Student: The target is a lysozyme inhibitor LprI-like N-terminal domain-containing protein from Erwinia, possibly just one domain of it: MKKYHLMVTFLFAMFVSGTWASAKDNNLPCMGFSHTVEVSACMFDLAESKKEAYTKEYKVYLGTITTKEERPYDKVVIANLVREARKNWDIYNEKECRAEASIYEEDSYGFNDKYNSCLIKHYDERIKYYRENKF

The starting binder is a nanobody: EVQLVESGGGLVQPGGSLTLSCAASGFTVSDYFMAWYRQAPGKKRELVAAINSKGVIDYMDSVKGRFTISRDNAKNSVYLQMNSLRAEDTAVYYCARLNFGPGGSFSWGQGTLVTVSS

Computed backbone of the complex, before any changes:
């Protein structure tokens, strides 16, 4: 009886922590829906929201270069390269996420969810880069 | 030009039935993911039912068994048969063409009002 009580308490504490679920929860709000179409709609909306956030962070990042007054460096050259880097990154992002999704047939739930999951991850990583990188 | 025109909304008593119609133009409905959404006052627009280009159908739990989505390719139209209507089904119902993929967007109709009231 005491051995069983200790085992149950130990196992309960491990399950209550939810460590496994927390580590993989970035897209779980969308995965909480019971229907595939709700998941896909949620994933699309989340990817579009991340795209909006990414666009906002890019404008802030570019603005820190174009309006900086204190340092004599060629801010025109840097800003032009940053604009070109974004243009090329948008192409890269689309191509890579389409490639990852192409293990599924186009216009399937699988394709669309994989594509949008990839976009969400990439936008989050690019937002982090813009916030952290300094000139 | 893509157009979606909903019709068939109205006032109905609880337990009643309505059929909503969505006439599409500027594209072929069978090539796309088509859906019905609804928006109740003060709430966000929510998905109700969908039919994809391969005829795969999905329903939200709250309407499953009561609502039926269908497609008529000859009329380029999508329908929502609503049975056993409840007060919480009161909303503006929107037909949508969904593209969740690359370059995707949602196209919306103007909506049709369904009121379920005693």
């Amino acid at each position: 009886m005491k051995k069983y009580h200790l085992m149950v308490t130990f196992l309960f504490a491990m399950f209550v922590s939810g460590t496994w679920a927390s580590a993989k929860d970035n897209n779980l709000p969308c995965m909480g829906f019971s229907h595939t179409v709700e998941v896909s709609a949620c994933m699309f909306d989340l990817a579009e929201s991340k795209k909006e956030a990414y666009t906002k962070e890019y404008k802030v990042y570019l603005g820190t270069i174009t309006t900086k007054e204190e340092r004599p460096y060629d801010k025109v050259v840097i800003a032009n390269l940053v604009r070109e880097a974004r243009k090329n990154w948008d192409i890269y992002n689309e191509k890579e996420c389409r490639a990852e999704a192409s293990i599924y047939e186009e216009d399937s739930y699988g394709f669309n969810d994989k594509y949008n999951s990839c976009l969400i991850k990439h936008y989050d990583e690019r937002i982090k880069y813009y916030r952290e990188n300094k000139f | 030009e893509v157009q979606l025109v909903e019709s068939g909304g109205g006032l109905v008593q609880p337990g009643g039935s309505l059929t909503l119609s969505c006439a599409a133009s500027g594209f072929t409905v069978s090539d796309y993911f088509m859906a019905w959404y609804r928006q109740a006052p003060g709430k966000k627009r929510e998905l109700v039912a969908a039919i994809n280009s391969k005829g795969v159908i999905d329903y939200m739990d709250s309407v499953k068994g009561r609502f039926t989505i269908s497609r008529d390719n000859a009329k380029n139209s999508v329908y929502l048969q609503m049975n056993s209507l409840r007060a919480e089904d009161t909303a503006v119902y929107y037909c949508a063409r969904l593209n969740f993929g690359p370059g995707g967007s949602f196209s919306w109709g103007q909506g049709t009002l369904v009121t379920v009231s005693s």

How does it sit?

Tutor: All structures and binding outcomes here are computed predictions, not experimental measurements. Numbering runs sequentially along each chain, not by an antibody scheme.

In the binder's CDR3, Phe100 lies against the target's helical Ser40, Ala41, Phe44 and Asn112, and its backbone hydrogen-bonds to Asn116. In the same loop, Pro102 meets target Arg98, Phe111 and Tyr115, and Phe106 touches target Phe44.

The binder's Phe33, Leu47, Ala50 and Asp58 surround target Val37. Its Asp58, Tyr59 and Asp61 hydrogen-bond to target His35, and its Lys54 forms a salt bridge with target Glu105.

Student: Is the D58W variant worse at binding than the starting design?

Tutor: Yes, it is predicted to be worse. Asp58 in CDR2 hydrogen-bonds to target His35 and the backbone of Val37. Tryptophan replaces its carboxylate with a bulky ring, which may be why the variant cannot be placed reliably.

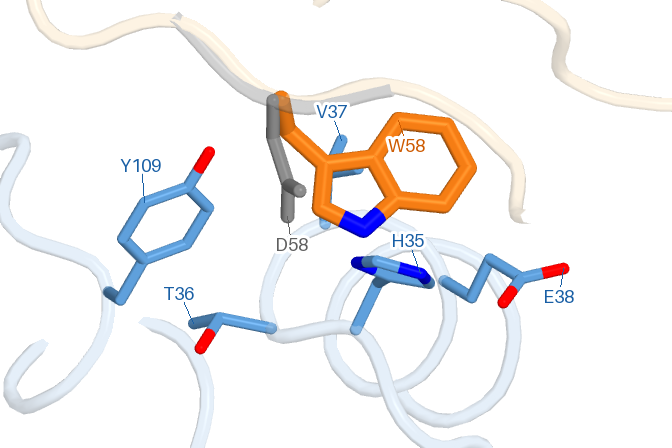
D58W laid onto the earlier pose, with the old side chain gray, the new one orange and target residues, including His35 and Val37, blue. Throughout, dashed lines are the polar contacts of just the one model drawn; the description keeps to bonds found in a majority of the models.

Student: Is complex formation favoured or disfavoured by G101F?

Tutor: Strongly disfavoured, in the prediction. Gly101 in CDR3 only grazes target Asn112 and Tyr115, and with phenylalanine no dependable arrangement emerges. The loop may need glycine's small size or backbone freedom.

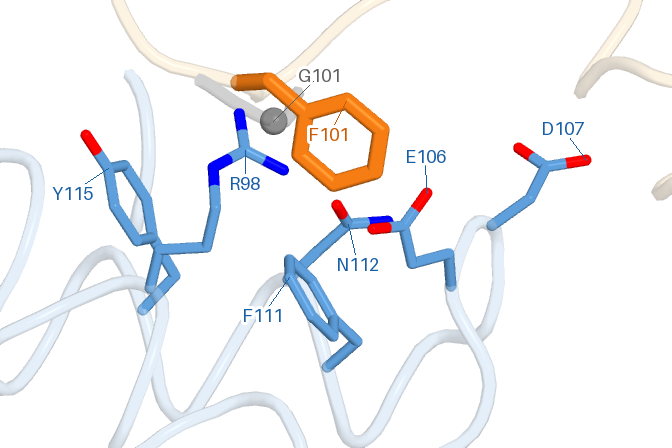
G101F near target Phe111, Asn112 and Tyr115.

Student: Does Y59F hurt or help binding?

Tutor: Neither, as modelled, so the starting design stays. This CDR2 residue bonds to target His35 through its backbone, which needs no hydroxyl. Binder Asp58 loses its bond to the target's Val37 backbone, at no evident cost.

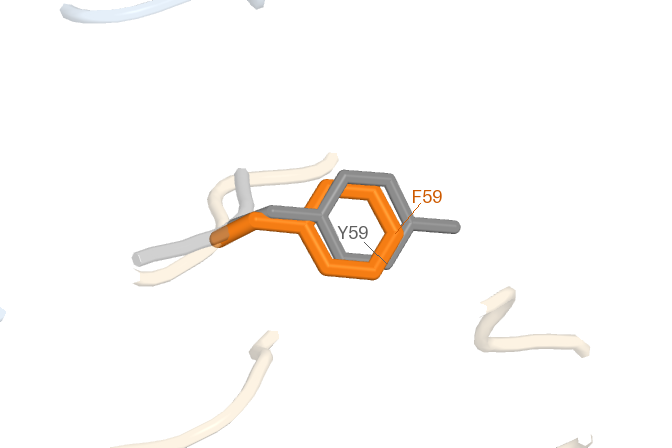
Y59F with the old binder laid onto the new pose and no target residue close enough to draw.

Student: Is the F106R variant a worse binder than the best design so far?

Tutor: No, it is predicted to be better, and the edit is kept. This CDR3 position trades contact with target Phe44 for a salt bridge with neighbouring Asp45. Arginine's long, positive side chain seems to suit that acidic spot on the helix.

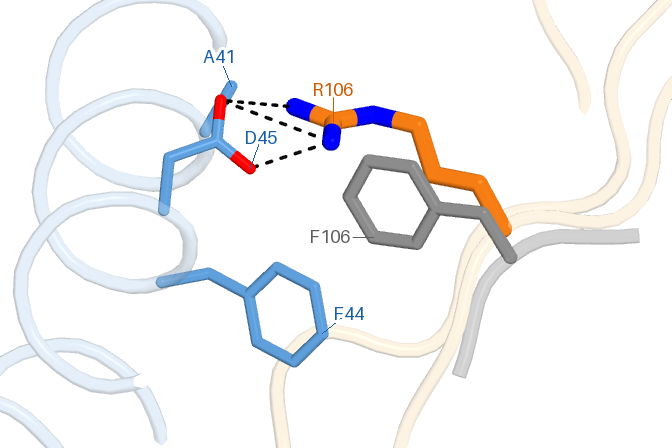
F106R beside target Ala41, Phe44 and Asp45.

Student: With Arg106 in place, does F33L favour or disfavour the complex?

Tutor: It favours the modelled complex and is carried forward too. In this background, both side chains at this CDR1 position rest against target Tyr109. The smaller leucine may fit more easily, but the contacts don't explain the gain.

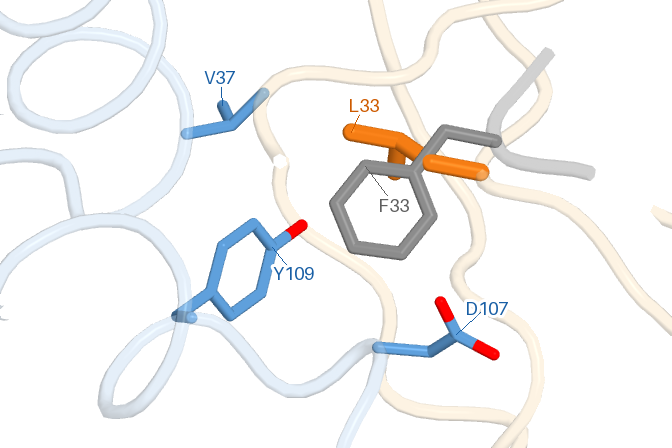
F33L with target Val37, Asp107 and Tyr109.

Student: Tell me whether F100W hurts or helps.

Tutor: It hurts predicted binding badly. Tryptophan keeps the phenylalanine's contacts and adds target Val37. Binder Asp58 swaps its bond to the Val37 backbone for one to target Tyr109, and binder Arg106 now touches target Phe44. The larger ring may strain the fit despite the added contacts.

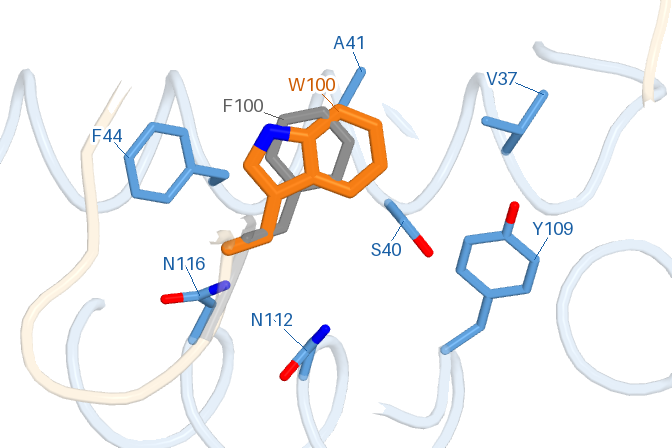
F100W among target Val37, Ser40, Ala41, Phe44 and Asn112.

Student: Does the F100Y variant bind worse than the best design so far?

Tutor: No, they are predicted to be comparable, and Phe100 stays. Tyrosine retains target Ser40, Ala41, Phe44 and the bond to Asn116, but loses Asn112, while binder Asp58 lets go of target Val37. A six-membered aromatic ring seems to preserve what matters.

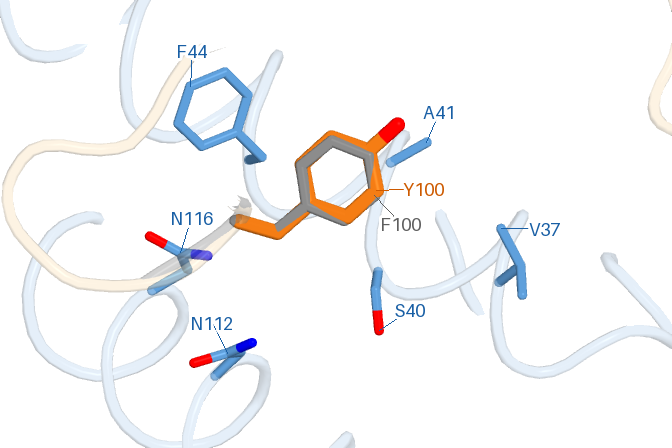
F100Y with target Ser40, Ala41, Phe44 and Asn116.

Student: Is complex formation favoured or disfavoured by F100E?

Tutor: Heavily disfavoured in the prediction, which finds no trustworthy binding mode. Glutamate removes the ring lying against target Ala41 and Phe44, and burying a charge there is probably costly.

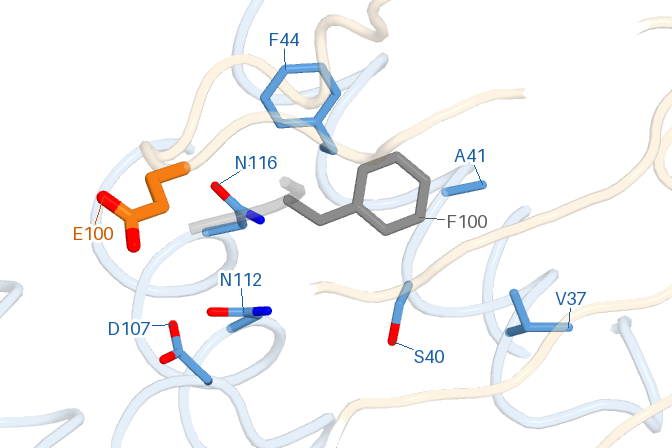
F100E laid onto the earlier pose, near target Ala41, Phe44 and Asn112.

Student: Does F100N help binding or hurt it?

Tutor: It is expected to hurt greatly, and the binder's placement is again uncertain. Asparagine is neutral, so charge cannot be the whole story. A short polar group probably cannot cover the helical surface as phenylalanine does.

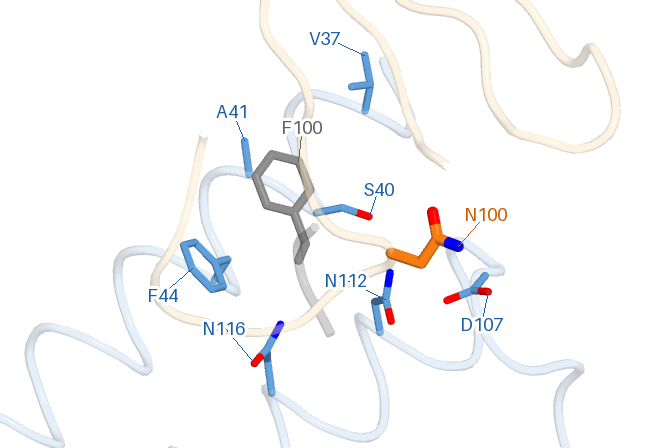
F100N laid onto the earlier pose, near target Ser40, Phe44 and Asn116.

Student: Is the R106P variant worse than the best design so far?

Tutor: Yes, its predicted binding is far worse. Proline touches target Phe44 but gives up the salt bridge to Asp45, and binder Leu33 loses target Tyr109. Its constrained backbone may also distort CDR3.

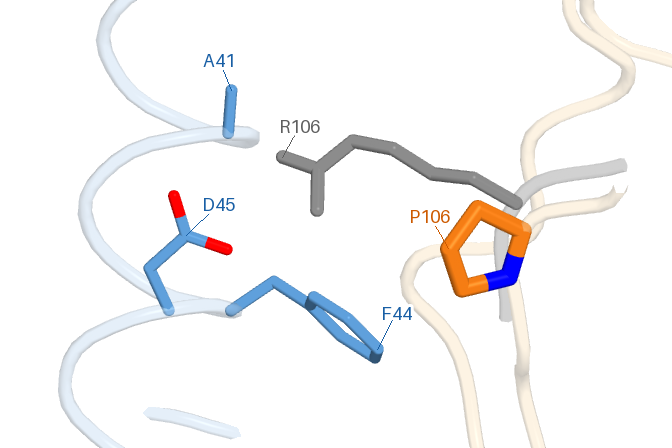
R106P beside target Ala41, Phe44 and Asp45.

Student: Does P102A favour or disfavour complex formation?

Tutor: It disfavours it, as computed. Proline nestles against target Arg98, Phe111 and Tyr115, whereas alanine reaches only Tyr115. Both the ring's surface and its rigidity may be missed.

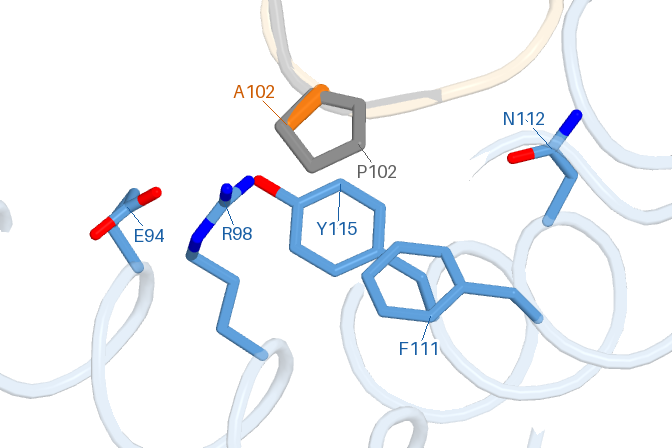
P102A with target Arg98, Phe111 and Tyr115.

Student: Say whether R106F, restoring the original residue, hurts or helps.

Tutor: It hurts predicted binding. Phenylalanine meets target Ala41 and Phe44, but the Asp45 salt bridge goes, as does binder Asp58's bond to the target's Val37 backbone. So arginine is preferred with either Phe33 or Leu33 in the binder, plausibly for its charge.

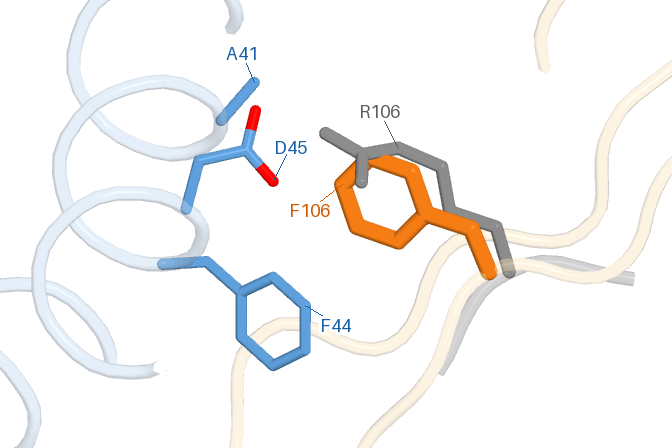
R106F beside target Ala41, Phe44 and Asp45.

Student: Is the F100P variant worse at binding than the best design so far?

Tutor: Yes, far worse in the prediction, and the binder sits differently. Proline contacts target Phe111 and Tyr115 instead of the patch around Phe44, and the bond to Asn116 is gone. Losing the aromatic ring while restricting the backbone probably upsets the loop's fit.

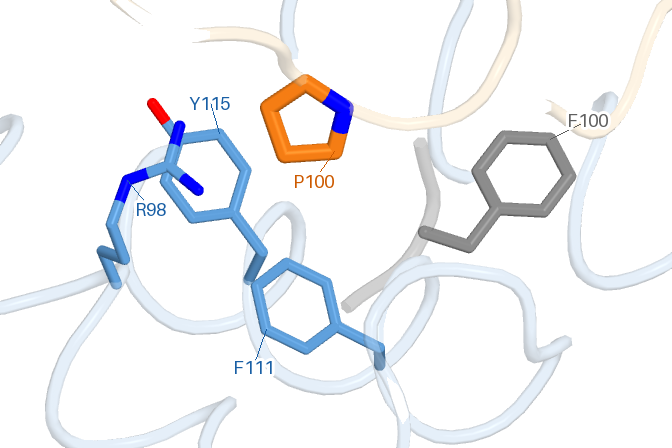
F100P with the old binder laid onto the new pose, near target Arg98, Phe111 and Tyr115.

Student: Is the complex favoured or disfavoured by A50L?

Tutor: The modelled complex is sharply disfavoured. This CDR2 position still touches target Val37, but binder Leu33 loses target Tyr109, and binder Asp58 and Asp61 lose their bonds to the target's Val37 backbone and His35, respectively. Leucine's bulk probably wedges the surfaces apart.

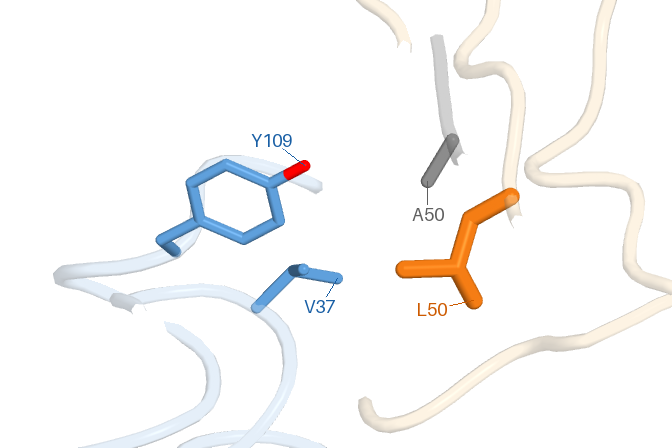
A50L with target Val37 and Tyr109.

Student: Does F100S hurt or help?

Tutor: It hurts predicted binding severely, leaving no convincing placement. Serine is probably too small and polar to replace a ring spanning target Ser40, Ala41, Phe44 and Asn112.

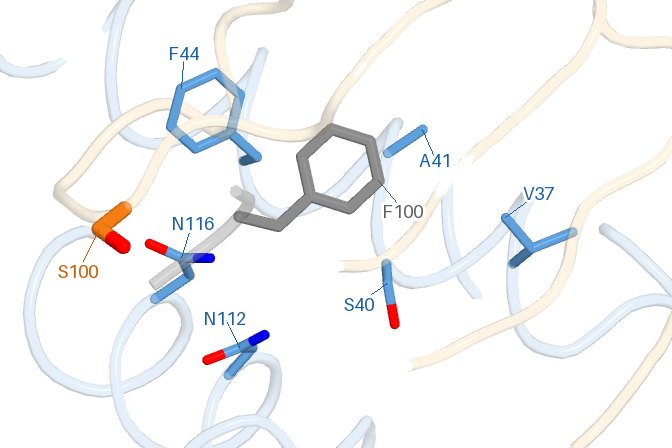
F100S laid onto the earlier pose, near target Ser40, Ala41, Phe44 and Asn112.

Student: Is the F100V variant a poorer binder than the best design so far?

Tutor: Yes, it is predicted to be far poorer, with no reliable docking arrangement. Valine is nonpolar but short and branched, which suggests that the patch around target Phe44 needs reach and shape as well as hydrophobicity.

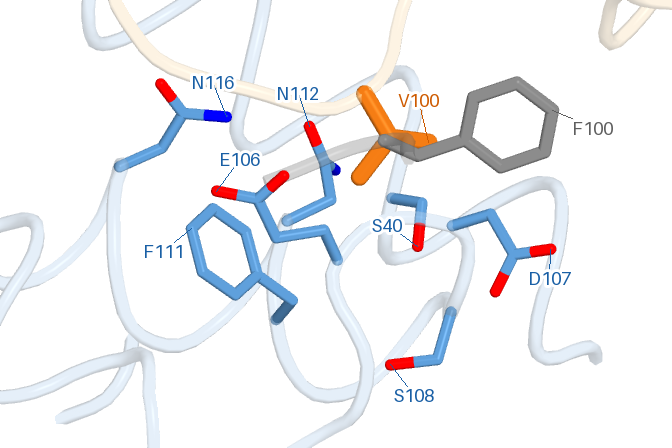
F100V near target Ser40, Asp107, Phe111 and Asn112.

Student: Is complex formation favoured or disfavoured by P102L?

Tutor: Disfavoured, by prediction. Leucine touches target Arg98, Phe111 and Tyr115 just as proline does, so the contacts don't explain it. Since alanine also falls short, proline may help by holding CDR3 in shape.

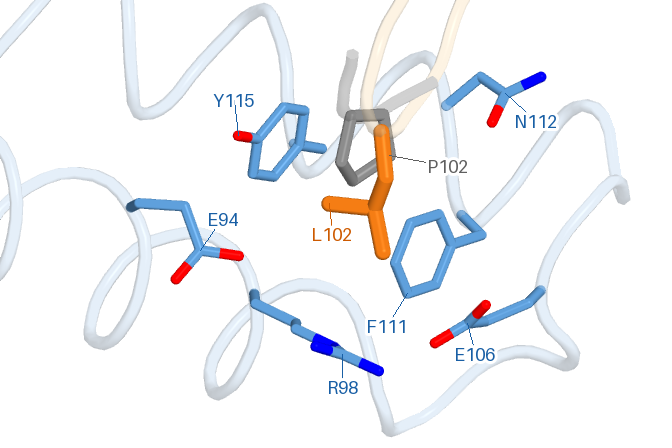
P102L with target Arg98, Phe111 and Tyr115.

Student: Which design is best overall?

Tutor: The one carrying F33L and F106R. It is predicted to bind far better than the start, with moderate confidence in its modelled interface: EVQLVESGGGLVQPGGSLTLSCAASGFTVSDYLMAWYRQAPGKKRELVAAINSKGVIDYMDSVKGRFTISRDNAKNSVYLQMNSLRAEDTAVYYCARLNFGPGGSRSWGQGTLVTVSS

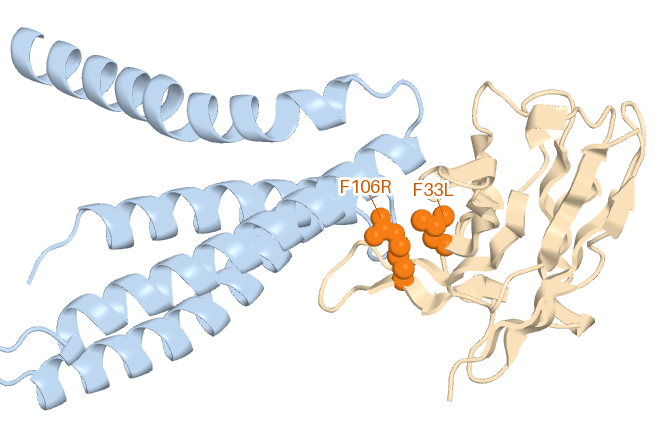
The final complex, with the target pale blue, the binder pale orange and the F33L and F106R side chains as orange spheres.

Student: What does this target want from a binder?

Tutor: In CDR3, the predictions favour phenylalanine or tyrosine at 100, against the helical patch around target Phe44. They favour glycine at 101, proline at 102 beside target Arg98, Phe111 and Tyr115, and arginine at 106 to pair with target Asp45.

Elsewhere they favour leucine at 33 against target Tyr109, a small residue at 50 beside target Val37, and aspartate at 58 to hydrogen-bond with target His35. Position 59 bonds through its backbone and accepts tyrosine or phenylalanine.

They argue against extra bulk at binder positions 50, 58 and 101, replacing Pro102, and giving up the charge at 106. At 100, they disfavour both the larger tryptophan and every non-aromatic residue tried.